A tyrosine, flanked along its helix by an arginine and a leucine, stands out in this site on the bacterial addiction module antidote protein of the HigA family. Our binder is a nanobody. The structures are computed rather than measured, so read every effect on binding as a prediction.

Target sequence: MTDQLPNIHPGEILFEDFIEPLGLTKNALANAIGVPATRIGEITRGARAITADTDIRLSRFLGTSEGYWLRLQNAYDLEQARRRGRYDGIRPRAA

Starting nanobody: EVQLVESGGGLVQPGRSLTLSCAASGFPFYGRPVGWYRQAPGKQRELVAAIWLDDTDYADSVKGRFTISRDNAKNSIYLQMNSLRPEDTALYYCAKLVFPGGPNFRGARVTYWGQGTQVTVSS

Modelled complex:
Amino acid sequence: MTDQLPNIHPGEILFEDFIEPLGLTKNALANAIGVPATRIGEITRGARAITADTDIRLSRFLGTSEGYWLRLQNAYDLEQARRRGRYDGIRPRAA
Amino acid sequence: EVQLVESGGGLVQPGRSLTLSCAASGFPFYGRPVGWYRQAPGKQRELVAAIWLDDTDYADSVKGRFTISRDNAKNSIYLQMNSLRPEDTALYYCAKLVFPGGPNFRGARVTYWGQGTQVTVSS
């Protein structure tokens, strides 16, 4: 059985690849994009999804393209569903 | 600890194929841009192929001949190199990237390099 790697929440990427290397604090980011600090804290620990509103705010401040964070969130959500659910009984509609 | 380990290089004749592998430890590849760079003697490193989620990009010189892929279960990426030419001779590096702006592989910054694996295409 292949070992299963942890699913990557977009908040992990936000913290490890953006916040920490840029020398920001979570509070500084929250203030810069006009959201409560608790939102950033929850996102970075994987407890809160990145919404379209948050994506746009992050994109404006960090310079990412709009939709960057939503694509990561979508990938996370699909992988969570694959790990938790069972879909083998759903058959394709007959062509 | 972050490690990138390349393998699969070697000496091959023109027109033949090789598959390079890169296994990562210390971070998962999925969700991050990762790819292959190469450096021929006397030249700068250049991007060969990169992958992020379902997006790929290739250097013009390798399009149609090289294919990048990712196996999330093995935390690995691969470079299938077909129709090899002497000009493909280089040290090939696995790399972890970061997009400093939008998801543009050509503007990405490398945060970790592998040690490299040599590919030599010669008669």

Numbering is sequential along each chain, with no antibody scheme. That tyrosine is target Y68, and the binder's W52, F99 and P103 begin against it. Binder R32 and K96 pair with an acidic patch around target D17, and binder D55 with target R71. Every swap is made in the binder and compared with the reference, the best design so far.

What is your verdict on G to Y at position 31: help, hindrance or neither?

Result: Neither, by prediction, so the reference stays. This CDR1 glycine only grazes target I13 and L72. Tyrosine hydrogen-bonds to target N7 and rests against I8, L72 and A75, yet the added contact brings no clear gain.

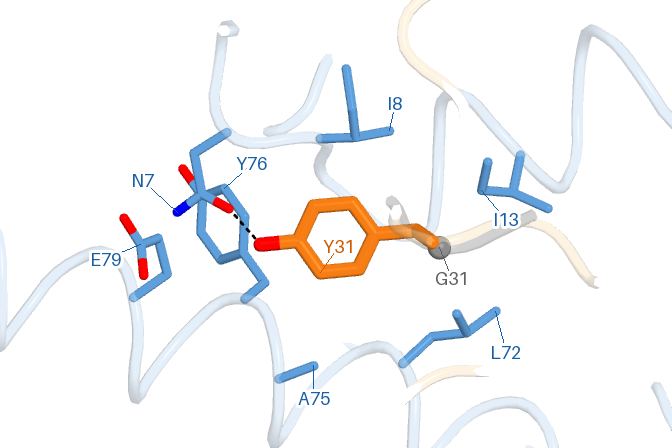
G to Y at position 31, with the old residue gray, the new orange, and target residues including N7, I8 and L72 blue. Only one of the repeated predictions is pictured each time, with dashes for its possible hydrogen bonds; the discussion ignores those that don't recur across predictions.

Would W to Y at position 52 hurt how this binder sticks?

Result: Yes, it is predicted to hurt badly. The CDR2 tryptophan lies across target Y68, R71 and L72, while the tyrosine variant cannot be placed reliably. Perhaps a smaller, more polar ring cannot cover that helix face.

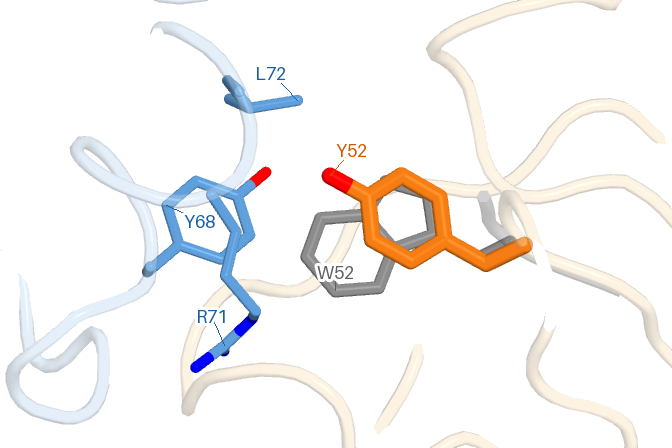
W to Y at position 52, beside target Y68, R71 and L72.

Weaker or stronger: the binder with G to V at position 31 and P to G at position 100?

Result: Neither, in the model, and neither swap is kept. Valine meets target I8, while position 100 in CDR3 trades a faint touch on target L62 for equally faint ones on D17 and P21. The pose shifts: binder R32 gains target I13 and binder W52 loses target R71, changes that may cancel.

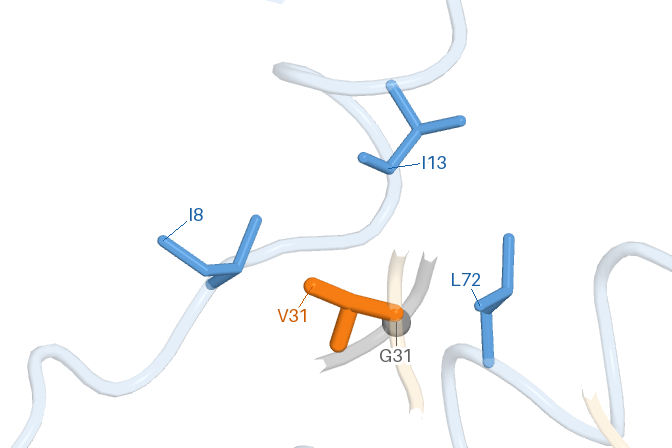
G to V at position 31, beside target I8, I13 and L72.

Does binding survive V to I at position 98 and G to E at position 101 intact?

Result: Yes, predicted binding is about the same, and the reference stands. Isoleucine leans on target D17 as valine does, and glutamate, like glycine, merely brushes target G63. Binder R32 adds packing against target D17, without evident benefit.

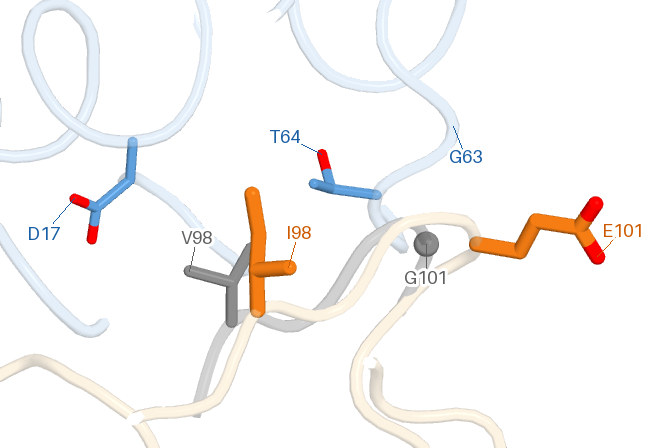
V to I at position 98 and G to E at position 101, near target D17, G63 and T64.

How would you call Y to R at position 30: help, hindrance or neither?

Result: A predicted help, and this variant becomes the reference. The tyrosine sits against target A75. Arginine instead lies along target L5 and I8 and hydrogen-bonds to the backbone of P6. Its long aliphatic stem and polar tip plausibly suit a loop offering both greasy side chains and backbone oxygen.

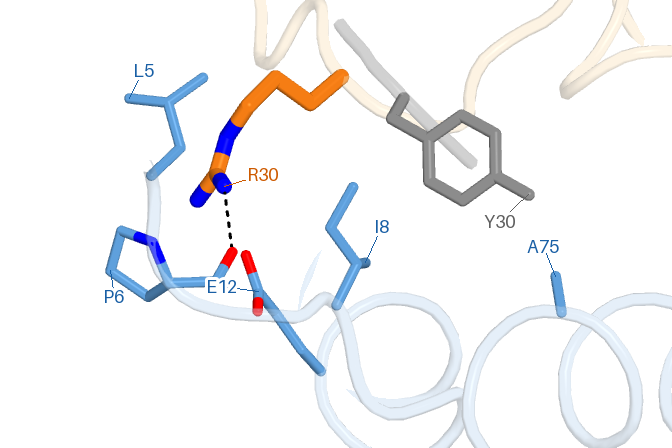
Y to R at position 30, with target L5, P6, I8 and A75.

Would P to F at position 103 hurt the binder's hold?

Result: Yes, it is expected to. In the new reference this CDR3 proline has no lasting partner, whereas phenylalanine reaches target S65, G67, Y68 and R71. Those contacts do not explain the loss; proline's rigidity may help shape the loop.

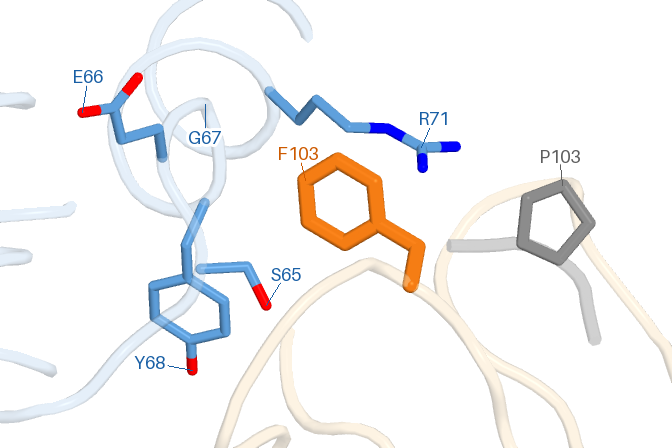
P to F at position 103, near target S65, Y68 and R71, with the old binder laid onto the new pose.

Weaker or stronger: G to Y at position 31 together with P to F at position 103?

Result: Weaker, by prediction. Tyrosine replaces glycine's light touches with broad packing and hydrogen bonds to target N7 and the A75 backbone, and phenylalanine meets target S65 and Y68. However, binder R30 now approaches the like-charged target R83. Repulsion may contribute, though the phenylalanine swap is already unfavorable alone.

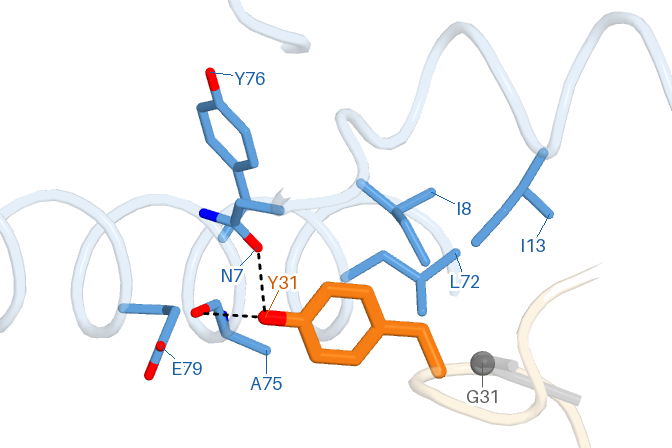
G to Y at position 31, among target N7, I8, A75 and Y76.

Does binding survive F to L at position 99 intact?

Result: No, modelled binding weakens. In this reference, phenylalanine skims target F18, G63 and T64, while leucine skims only T64. Even light contact from the larger ring may be worth something.

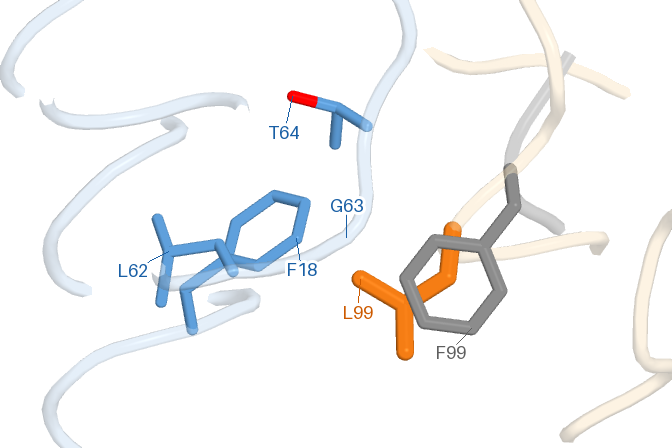
F to L at position 99, near target F18, G63 and T64.

Is P to A at position 28 a help, a hindrance or neither?

Result: Neither, really, in the prediction, so proline stays. It hardly reaches target E16 and D17, while alanine settles against target I8. Binder R30 again nears target R83, possibly offsetting that small gain.

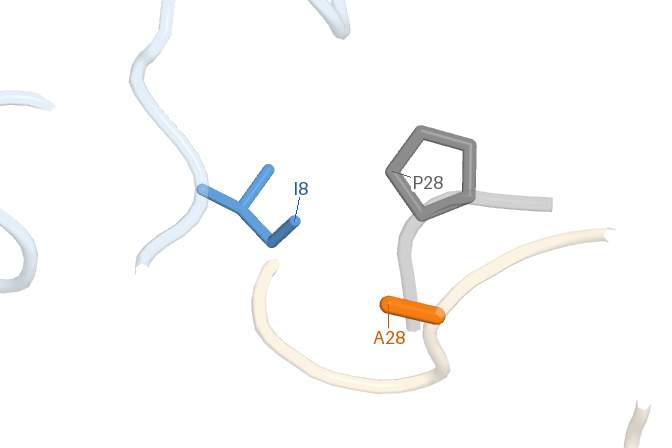
P to A at position 28, beside target I8, with the old binder laid onto the new pose.

Would D to N at position 54 hurt how the binder sticks?

Result: Yes, it is predicted to hurt. This CDR2 aspartate sits at the fringe of target R71, and asparagine keeps no stable contact. Since their shapes are similar, lost attraction to the arginine's positive charge is a likely cause.

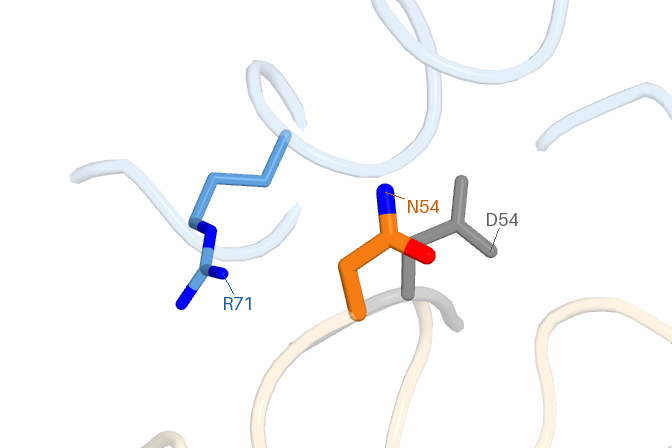
D to N at position 54, beside target R71.

Weaker or stronger: the binder with G to E at position 101 and P to F at position 103?

Result: Weaker, as modelled. Where glycine only grazes target S65, glutamate hydrogen-bonds to it, touches Y68 and forms a salt bridge with R71. Phenylalanine, like proline, finds no steady partner. The pose moves, though: binder R32 loses its bridge to target D17, and binder W52 leaves target Y68 and R71. The new contacts seem to cost more valuable ones.

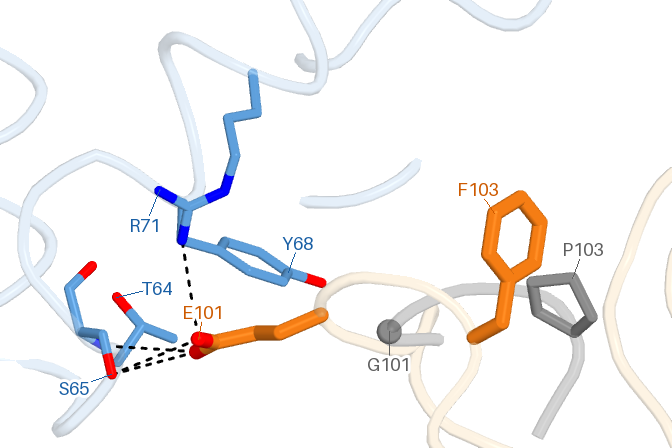
G to E at position 101 and P to F at position 103, near target S65, Y68 and R71, with the old binder laid onto the new pose.

Does binding survive R to W at position 32 and F to G at position 99 intact?

Result: No, it is predicted to weaken sharply, with no dependable placement on the target. Binder R32 rests on target I13 and bridges to E16 and D17, a charge pairing tryptophan cannot supply. Glycine also removes the ring near target F18, so we cannot divide the blame.

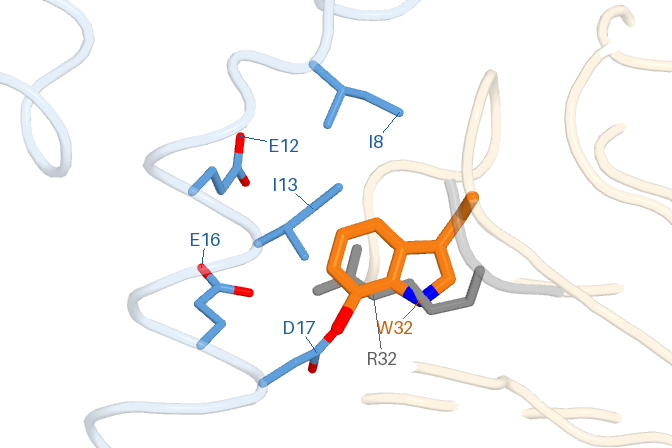
R to W at position 32, with target I13, E16 and D17.

Your verdict on W to F at position 52 with L to W at position 53: help, hindrance or neither?

Result: A large predicted hindrance, leaving the pose uncertain. Together the original residues cover target Y68, R71, L72 and A75. Shrinking one while enlarging the other probably spoils that fit, although neither swap is tested alone.

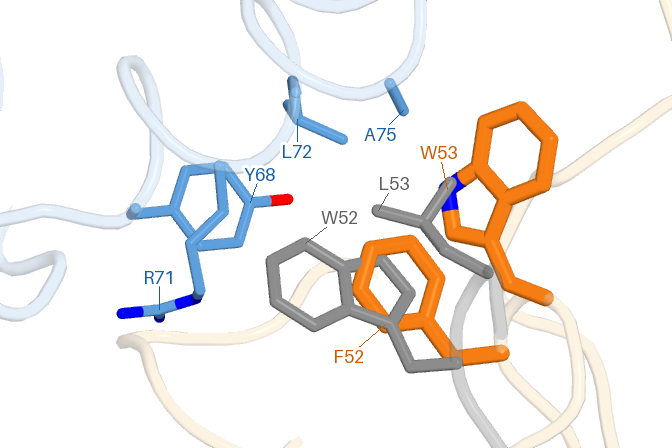
W to F at position 52 and L to W at position 53, with target Y68, R71, L72 and A75.

Would R to W at position 32 with D to A at position 54 hurt binding?

Result: Yes, severely by prediction, and no convincing pose emerges. The variant removes both the positive charge facing target E16 and D17 and the negative charge near target R71. Either loss could matter, as could tryptophan's bulk.

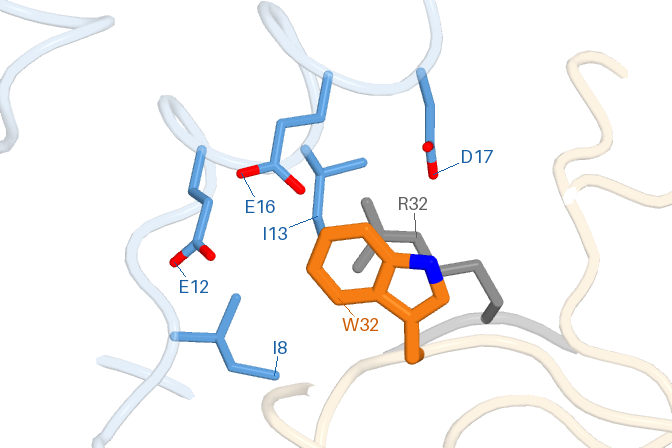
R to W at position 32, near target E12, E16 and D17.

Weaker or stronger: the binder with F to L at position 99 and P to T at position 100?

Result: Much stronger, as computed, and both swaps join R30 in a new reference. Glancing contacts give way to hydrogen bonds from the backbones of binder L99, T100 and G101 to target S65. Binder L99 and P33 also press against target Y68. Proline lacks a backbone NH and restricts the chain, so replacing it may let the loop settle. But leucine alone is unfavorable and threonine is never tried alone, so credit belongs to the pair.

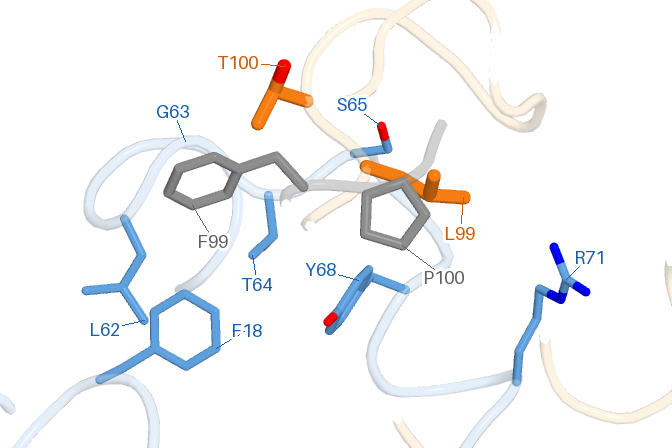
F to L at position 99 and P to T at position 100, with target F18, T64, S65 and Y68.

On this reference, does binding survive G to Y at position 31 and P to F at position 103 intact?

Result: No, predicted binding falls steeply. Both positions go from slight to close contact, tyrosine hydrogen-bonding to target N7 and phenylalanine lying against target S65, G67, Y68 and R71. Binder R30 gains a salt bridge with target E79 but loses its bond to target P6, while binder R32 and P33 lose target I13 and Y68, respectively. The added bulk appears to unsettle its neighbors.

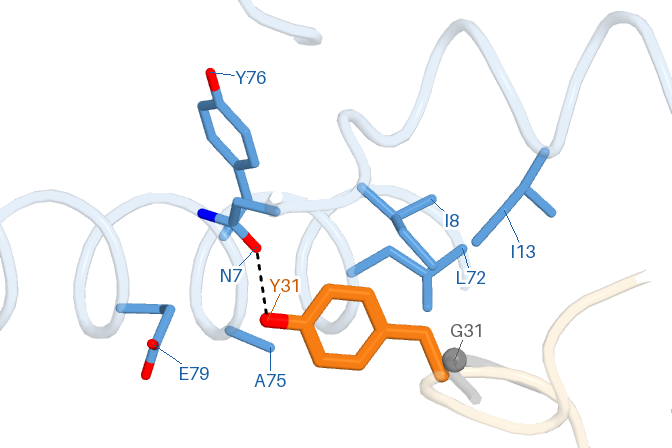
G to Y at position 31, with target N7, I8, A75 and E79.

Help, hindrance or neither: P to T at position 33?

Result: A hindrance, in the model. Proline rests on target Y68, and threonine holds no contact. The binder shifts, gaining some packing elsewhere but losing the hydrogen bonds from its R30 to target P6 and its L99 to target S65. This proline may help keep both loops aligned.

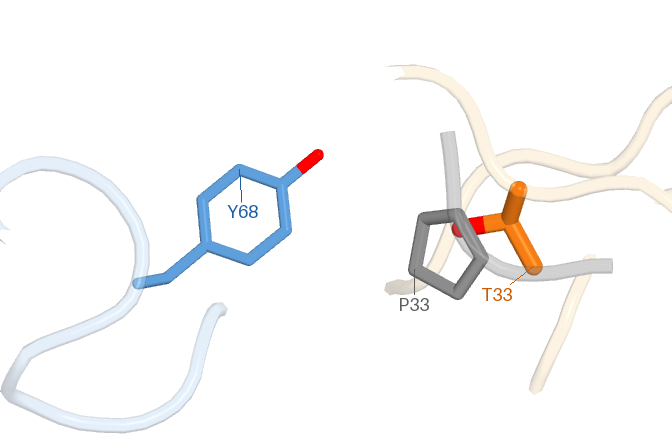
P to T at position 33, beside target Y68.

Would T to D at position 111 hurt the binder's grip?

Result: No, no real effect is expected, and threonine stays. Neither residue makes sustained contact with the target, which probably explains why the added charge is tolerated.

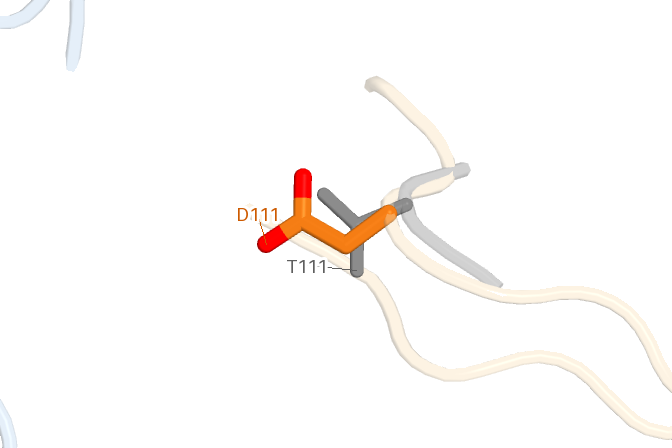
T to D at position 111, with no target residue close enough to draw.

Weaker or stronger: the binder with W to L at position 52?

Result: Far weaker, by prediction. Leucine keeps target Y68 but gives up R71 and L72. The pose slides, binder R30 loses target P6 and nears the like-charged target R82, and binder L99 loses its bond to the backbone of target S65. As with tyrosine here, a smaller side chain seems unable to replace the broad indole ring.

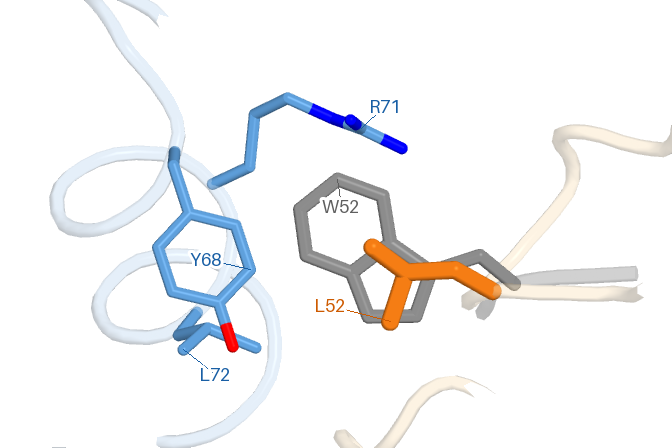
W to L at position 52, beside target Y68, R71 and L72.

The best design carries Y to R at position 30, F to L at position 99 and P to T at position 100. It is predicted to bind far better than the start, with a confidently modelled interface.

Final sequence: EVQLVESGGGLVQPGRSLTLSCAASGFPFRGRPVGWYRQAPGKQRELVAAIWLDDTDYADSVKGRFTISRDNAKNSIYLQMNSLRPEDTALYYCAKLVLTGGPNFRGARVTYWGQGTQVTVSS

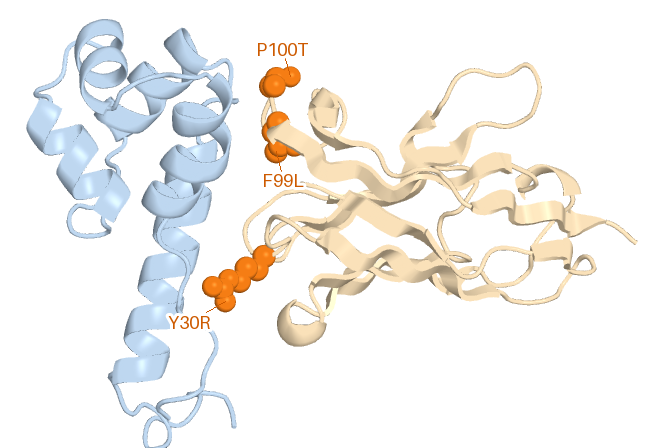
The final complex, with the target pale blue, the binder pale orange, and side chains that differ from the start as orange spheres.

So what does this target want? On the helix bearing target Y68, R71 and L72, the predictions favor a broad tryptophan at binder position 52, with leucine at 53, proline at 33, and acidic residues at 54 and 55 near the arginine. Opposite the acidic patch, they favor keeping the positive binder R32 and K96. Along the target's N-terminal loop they prefer arginine at position 30, and at target S65 a CDR3 backbone placed for hydrogen bonding, obtained here with L99 and T100 together.

They argue against shrinking binder W52, neutralizing D54, or putting threonine at 33 or phenylalanine at 103, and against the variants with tryptophan at 32. Extra contact alone, as at position 31, earns no predicted gain, so always ask what a new side chain displaces.